Interviewer: The target is an SseB N-terminal domain-containing protein from an Actinomycetes bacterium: MRGYVGVSVDELEALFVSTSISIPTLFAATSEFIATHSELGEEEHEFILSMLAAEESLELREAGQGYVLAVELPNSQIKEVGADSVSIDAPISLEWIACIFLVSPDGEELTWFAIDEVPSMLPSWRK

The starting binder is a nanobody: EVQLVESGGGVVQPGGSLRLSCAASGFTNTLHVLYWYRQAAGIERELIAAIDSDNKKLYVDSVKGRFTISRDNSENTMYLQMNSLRAEDTGLYYCARYSDYDPDTGEPRIEIWGQGTLVTVSS

Modelled complex:
């Protein structure tokens, strides 16, 4: 199951340093979310969930860009806890990250990055 | 029947511009998300941009700042404005959407692709 979560630039750096991060809840295509959007495909579900996480990420910072993790969650470790959210009992491993989105300050644009591109970009993102 | 038709491809010099169009027909409901993909020779199709019905946009880093996605919901048409083109932008450009469900089987999605439009950036 793919989860989406907004993070700060500090949390993103910590993820690469420690190779894991504790995040209590993520946006995901729960049974209720799918029922509410039953005429939409999986890609549209993921787009909506990524935008919810993008809005979350902008609330985590004072100004500037937001950051979203797209996480392939192990099925055995997740529990639906809301209409569009899941919880996970274990730290999120860097190995589970599918990609990272950079969020424009107005929340209108996402920029997709592969996970292996991110370490070289982090210094410029902190400026 | 649902169809996507790309147009606007051609041959252009590095630093040049092209505007691609994706006309959608046969839909009976509002399109939620439309996608542009490209495929260079010998490489899998890669997502390059997406736009939803609220004009929220997604780009990959390699095109950010050079390409602009837009849509006209009244005409069911999506556009990709490509500026500052580079040789590595050469490829076949596809538009795509995922259907809500198959009315015969009730499956939650069907991938729908256009036939593609060729972009060649050559010096």
């Amino acid at each position: 199951m793919r989860g989406y979560v907004g993070v700060s630039v500090d949390e993103l750096e910590a993820l690469f340093v420690s190779t894991s991060i504790s995040i209590p809840t993520l946006f995901a295509a729960t049974s209720e979310f799918i029922a509410t959007h039953s005429e939409l495909g999986e890609e549209e579900h993921e787009f909506i969930l990524s935008m919810l996480a993008a809005e979350e990420s902008l609330e985590l910072r004072e100004a500037g860009q937001g950051y979203v993790l797209a996480v392939e969650l192990p099925n055995s470790q997740i529990k639906e806890v809301g209409a569009d959210s899941v919880s996970i009992d274990a730290p999120i491993s860097l190995e589970w990250i599918a990609c990272i989105f950079l969020v424009s300050p107005d929340g209108e644009e996402l920029t997709w990055f592969a996970i292996d591109e991110v370490p070289s970009m982090l210094p410029s993102w902190r400026k | 029947e649902v169809q996507l038709v790309e147009s606007g491809g051609g041959v252009v010099q590095p630093g040049g511009s092209l505007r691609l169009s994706c006309a959608a027909s046969g839909f009976t409901n509002t399109l939620h998300v439309l996608y542009w993909y490209r495929q260079a020779a010998g490489i899998e199709r890669e997502l390059i941009a997406a736009i939803d019905s609220d004009n929220k946009k997604l780009y990959v880093d390699s095109v950010k700042g050079r390409f602009t996605i837009s849509r006209d919901n009244s005409e069911n048409t999506m556009y990709l404005q490509m500026n500052s083109l580079r040789a590595e932008d050469t490829g076949l450009y596809y538009c795509a959407r995922y259907s809500d469900y198959d009315p015969d089987t009730g499956e939650p999605r069907i991938e729908i692709w256009g036939q593609g439009t060729l972009v060649t950036v050559s010096s």

Where do they meet?

Designer: The binder's CDR2 and neighboring framework pair backbone to backbone with target residues Glu108, Leu110 and Trp112. CDR1 and CDR2 cover the target's helical Phe47, while CDR3 reaches its Glu39 and Glu43. Numbering runs sequentially along each chain, not by an antibody scheme. Every structure and binding outcome here is computed, not measured.

Interviewer: Will the target be bound less tightly with histidine in place of the binder's Tyr98 and proline in place of Arg109?

Designer: No, more tightly in the prediction, making this the best design so far. In CDR3, His98 rests against target Glu43 as tyrosine did, while proline gives up arginine's faint contact with target Glu42. Binder Leu58 and Val60 also leave target Trp112. These contacts don't explain the gain, and neither substitution can be credited alone.

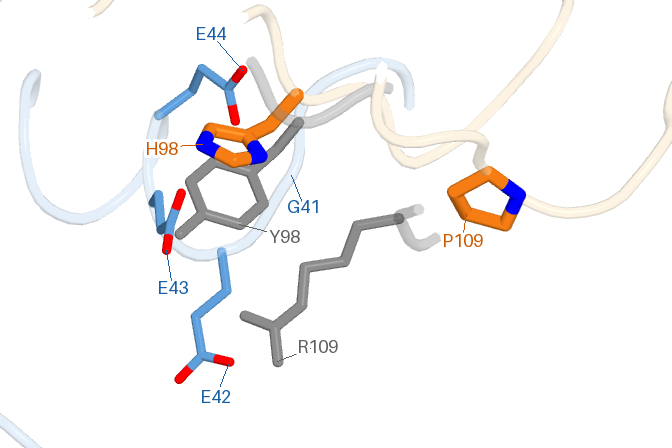
Histidine in place of Tyr98 and proline in place of Arg109 near target Glu42 and Glu43, with old side chains gray, new ones orange and target residues blue. Throughout, dashed lines are the polar contacts of just the one model drawn; the text counts only contacts that most of the models share.

Interviewer: What would you anticipate from serine in place of Asp100?

Designer: A large predicted decline. This CDR3 aspartate lies against the target's Leu40 and Gly41, hydrogen bonding to the Gly41 backbone. Serine still meets Leu40 but bonds to the backbone of target Glu39 instead. That modest rearrangement doesn't readily explain such a drop.

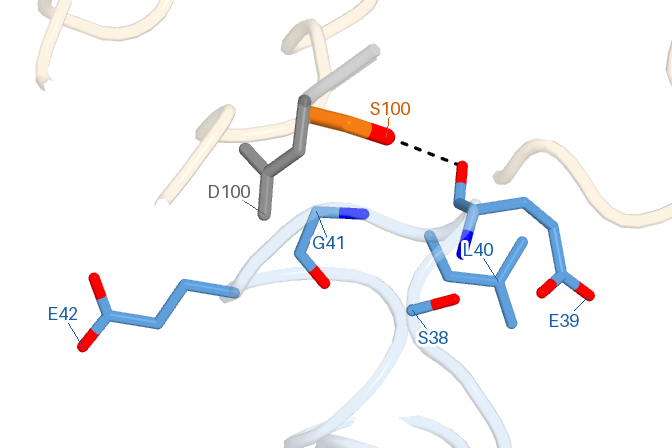
Serine in place of Asp100, beside target Glu39, Leu40 and Gly41.

Interviewer: Is the mutant with threonine in place of Tyr59 predicted to bind more strongly?

Designer: No, it appears to bind more weakly. This CDR2 position keeps its backbone bonds to target Leu110 and Trp112 but stops packing against Glu109. Binder Leu58 also loses target Phe47, and binder Asp100 loses target Leu40. The larger side chain may help seat the binder.

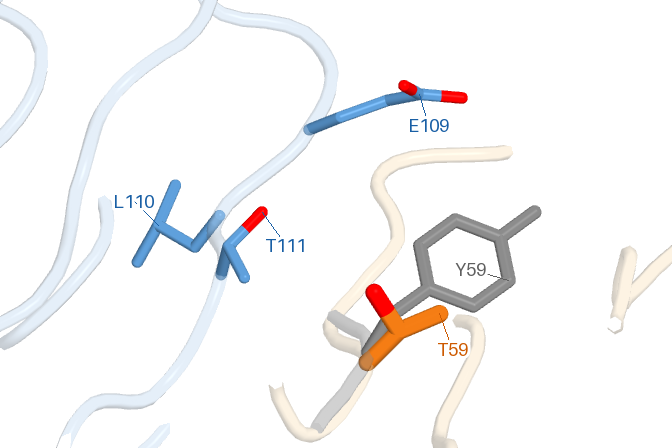
Threonine in place of Tyr59, beside target Glu109, Leu110 and Thr111.

Interviewer: Does asparagine in place of Leu31 improve binding?

Designer: No, it's predicted to be roughly neutral, so leucine stays. Neither residue at this CDR1 position makes lasting contact with the target. Changes elsewhere, including binder Asp100 losing its packing against target Leu40 and Gly41, have little net effect.

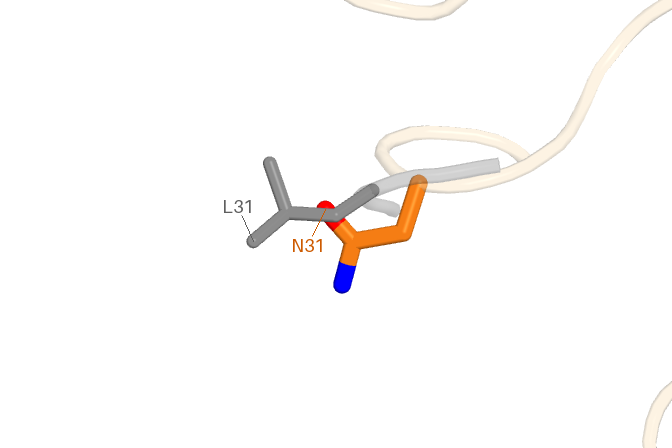
Asparagine in place of Leu31, with no target residue close enough to draw.

Interviewer: Does the mutant with phenylalanine in place of Tyr35 lose affinity?

Designer: No, modelled affinity is preserved, though the substitution isn't kept. This CDR1 tyrosine only grazes target Glu43 and Glu44, while phenylalanine sits more snugly against them. The hydroxyl seems dispensable.

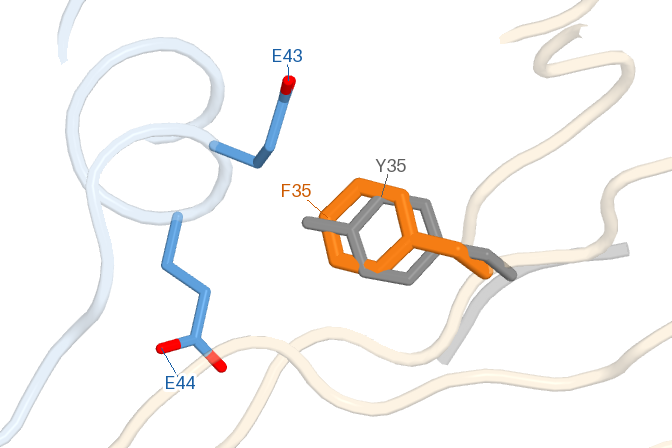
Phenylalanine in place of Tyr35, beside target Glu43 and Glu44.

Interviewer: With arginine in place of Tyr59 and phenylalanine in place of Asp100, is affinity lost or gained against the best design so far?

Designer: Predicted affinity falls sharply. Tyr59 paired with the target's strand and Asp100 held its loop at Gly41, but the mutant cannot be placed reliably. There are no new contacts to interpret, and the blame can't be divided.

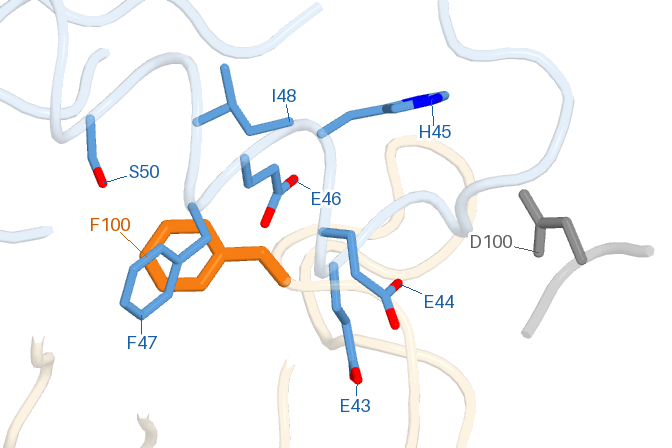
Phenylalanine in place of Asp100, with the mutant laid onto the earlier pose, near target Glu43, Glu44 and Phe47.

Interviewer: Will binding be looser with glycine in place of Asn55, arginine in place of Lys56 and glutamate in place of Ile110?

Designer: No, it's computed to be about equally tight, and none is carried forward. In CDR2, arginine keeps lysine's packing against target Met51 and Glu108, while its salt bridge moves from Glu108 to target Glu55, plausibly an even trade. Binder position 55 skims Glu108 either way, and position 110 in CDR3 has no stable contact.

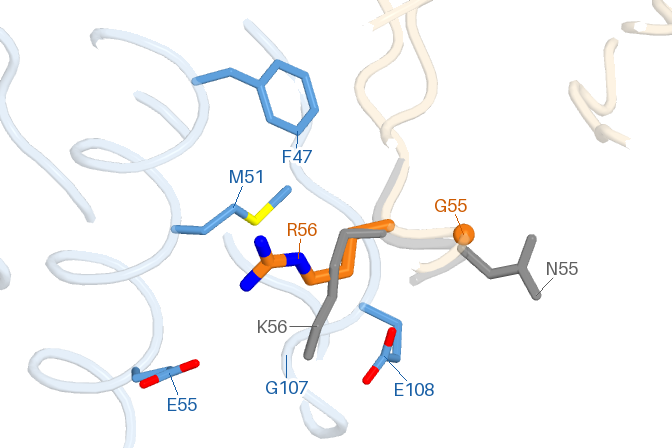
Arginine in place of Lys56 and glycine in place of Asn55, near target Met51, Glu55 and Glu108.

Interviewer: What would you expect from threonine in place of Tyr35?

Designer: A decline in predicted binding. Threonine just brushes target Glu43 and loses tyrosine's slight contact with Glu44. Since phenylalanine is tolerated, the aromatic ring probably matters, perhaps by supporting the binder's surface here.

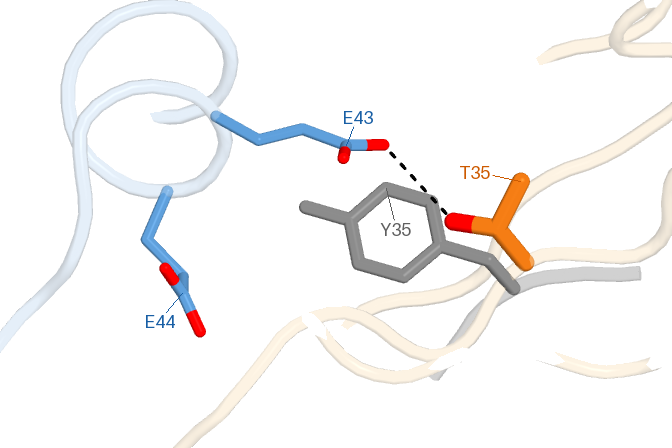
Threonine in place of Tyr35, beside target Glu43 and Glu44.

Interviewer: Is binding predicted to be stronger with threonine in place of Ser99, asparagine in place of Asp100 and phenylalanine in place of Tyr101?

Designer: No, it appears comparable, so these CDR3 substitutions are left behind. Asparagine still lies against target Gly41, without aspartate's hydrogen bond or its contact with target Leu40. Binder positions 99 and 101 touch the target only lightly, before and after. All are conservative changes, which may explain the tolerance.

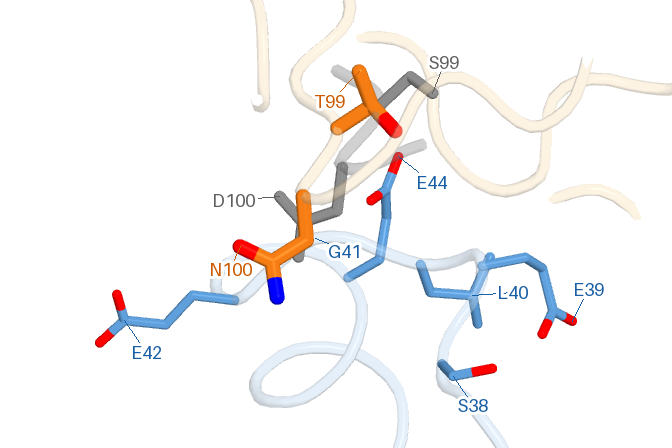
Asparagine in place of Asp100 and threonine in place of Ser99, near target Glu39, Leu40 and Gly41.

Interviewer: Do serine in place of Asp52, glycine in place of Asn55 and aspartate in place of His98 improve binding?

Designer: Yes, by prediction, and this becomes the best design so far. Binder positions 52 and 98 still meet target Phe47 and Glu43 respectively, while glycine loses a marginal contact with target Glu108. The pose shifts: binder Ser53 hydrogen bonds to target Glu44, binder Val33 reaches Glu43 and binder Lys56 reaches Phe47, while Asp100 stops packing against the target's loop. Removing a charge beside hydrophobic Phe47 could help, but no mutant isolates that change.

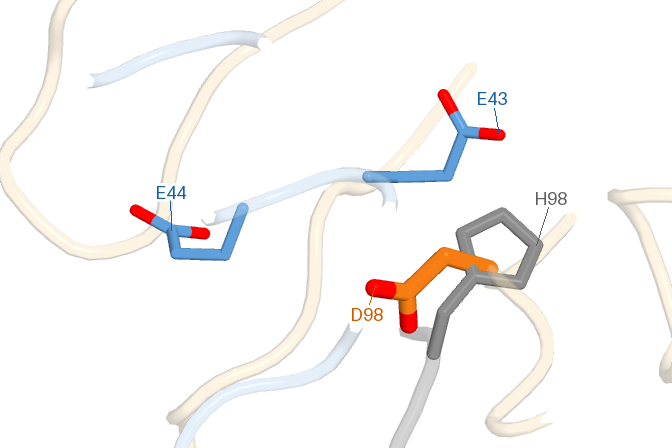
Aspartate in place of His98, beside target Glu43 and Glu44.

Interviewer: Does valine in place of Ser53 cost affinity?

Designer: No, predicted affinity holds, and serine stays. Valine loses this CDR2 position's hydrogen bonds to target Glu44, but the binder shifts and its His32 bonds to Glu44 instead, possibly compensating.

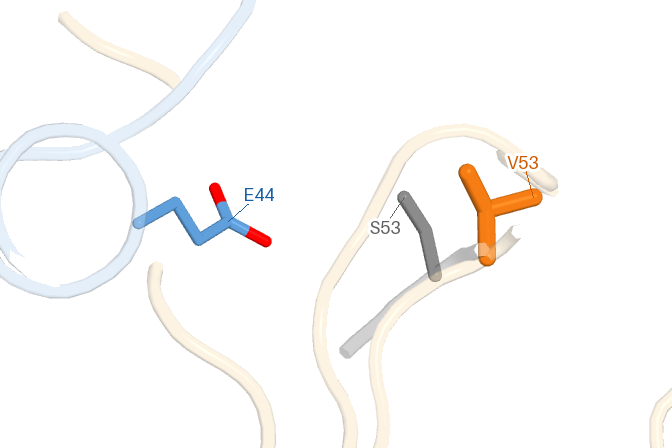
Valine in place of Ser53, near target Glu44.

Interviewer: Does the mutant with tyrosine in place of Asp98 lose or gain affinity?

Designer: It gains a great deal of predicted affinity and becomes the best design so far. Aspartate met only target Glu43. Tyrosine, the starting residue here, spreads across target Gly41, Glu43 and Glu44 and hydrogen bonds to the Glu43 backbone. The pose shifts, with binder His32 reaching target Leu40 and taking over Ser53's bond to Glu44. A broad, neutral ring probably suits this acidic patch better than another negative charge.

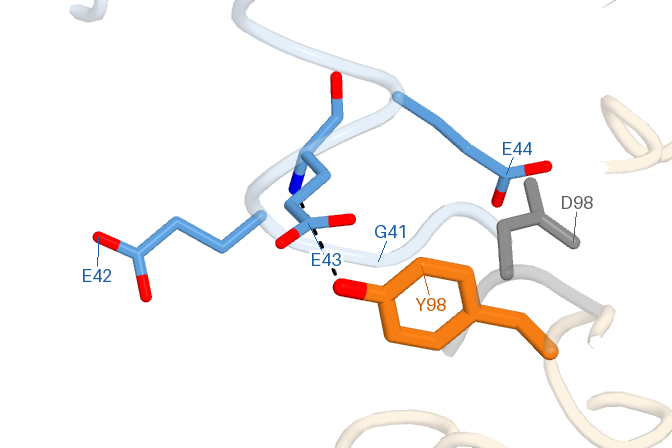
Tyrosine in place of Asp98, with the old binder laid onto the new pose, beside target Gly41, Glu43 and Glu44.

Interviewer: Will the target be held less tightly with tryptophan in place of Leu58, threonine in place of Tyr98 and proline in place of Tyr101?

Designer: Yes, far less tightly, the prediction says. Binder Leu58 nestled against target Phe101 and Leu110, Tyr98 covered the acidic patch, and binder Tyr101 lay along target Ser38 and Glu39. The mutant has no trustworthy pose. Crowding by tryptophan and loss of the CDR3 rings are both possible causes.

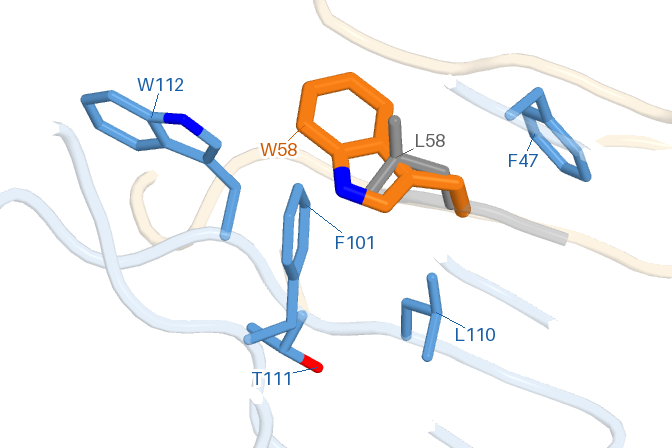
Tryptophan in place of Leu58, with the mutant laid onto the earlier pose, near target Phe47, Phe101, Leu110 and Trp112.

Interviewer: What do you anticipate from asparagine in place of Tyr35 and isoleucine in place of Tyr101?

Designer: A steep decline in computed binding. Asparagine gains a hydrogen bond to target Glu43, but isoleucine loses hold of target Ser38 and Glu39. Binder His32, Tyr37 and Asp61 also lose their hydrogen bonds to target Glu44, Glu43 and Trp112, respectively. Those losses seem to outweigh the new bond, though either substitution could be responsible.

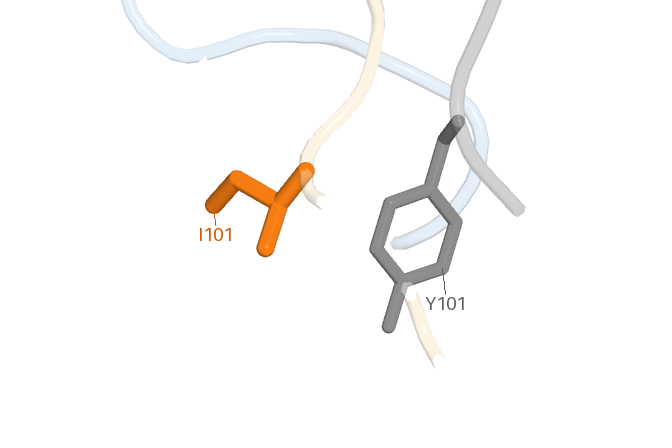
Isoleucine in place of Tyr101, with the old binder laid onto the new pose and no target residue close enough to draw.

Interviewer: Is the mutant with tryptophan in place of Tyr59 and leucine in place of Tyr98 predicted to bind more strongly?

Designer: No, it appears to bind far more weakly. Tryptophan keeps the backbone pairing and adds a hydrogen bond to target Glu109, but leucine retains only the packing against target Glu43. The hydrogen bonds from binder His32, Tyr37 and Asp61 disappear here too. Losing Tyr98 is a plausible cause, though tryptophan may contribute.

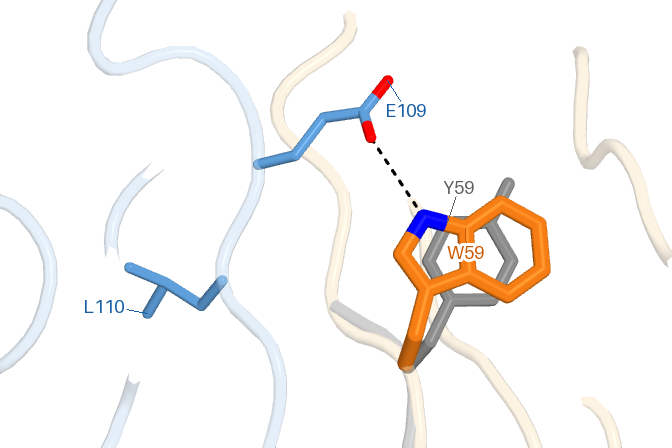
Tryptophan in place of Tyr59, beside target Glu109 and Leu110.

Interviewer: Which design is best overall?

Designer: The mutant that puts tyrosine in place of Asp98: EVQLVESGGGVVQPGGSLRLSCAASGFTNTLHVLYWYRQAAGIERELIAAISSDGKKLYVDSVKGRFTISRDNSENTMYLQMNSLRAEDTGLYYCARYSDYDPDTGEPPIEIWGQGTLVTVSS

It differs from the start by Ser52, Gly55 and Pro109, and is predicted to bind far better.

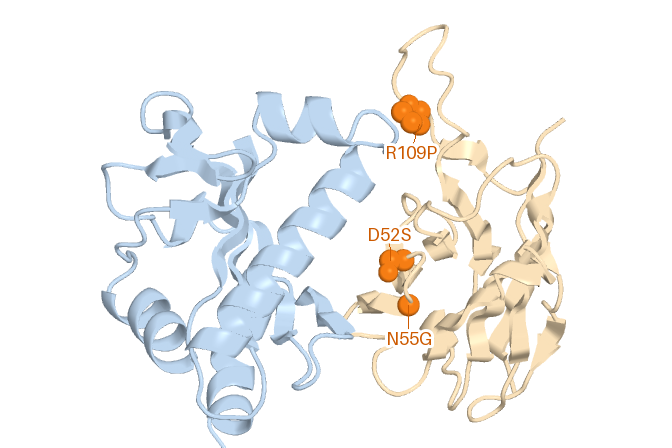
The whole final complex, target pale blue and binder pale orange, with side chains that differ from the start as orange spheres.

Interviewer: What does this target want from a binder?

Designer: The predictions favor backbone pairing from binder Lys57, Tyr59 and Asp61 to target Glu108, Leu110 and Trp112, with a leucine at binder position 58 against target Phe101 and Leu110. Around target Phe47, the best design has small, uncharged Val33, Ala50 and Ser52, plus a long, positive side chain at 56 that reaches a target glutamate.

At the target's Glu43 and Glu44, they favor neutral hydrogen bonding rings, namely binder Tyr98, His32 and Tyr37, with an aromatic residue at 35. Binder Tyr101 and Pro109 cover the target loop around Glu39.

They disfavor threonine at binder positions 35 or 59, serine at 100, aspartate rather than tyrosine at 98, and combinations that replace Tyr98 or Tyr101 with nonaromatic residues.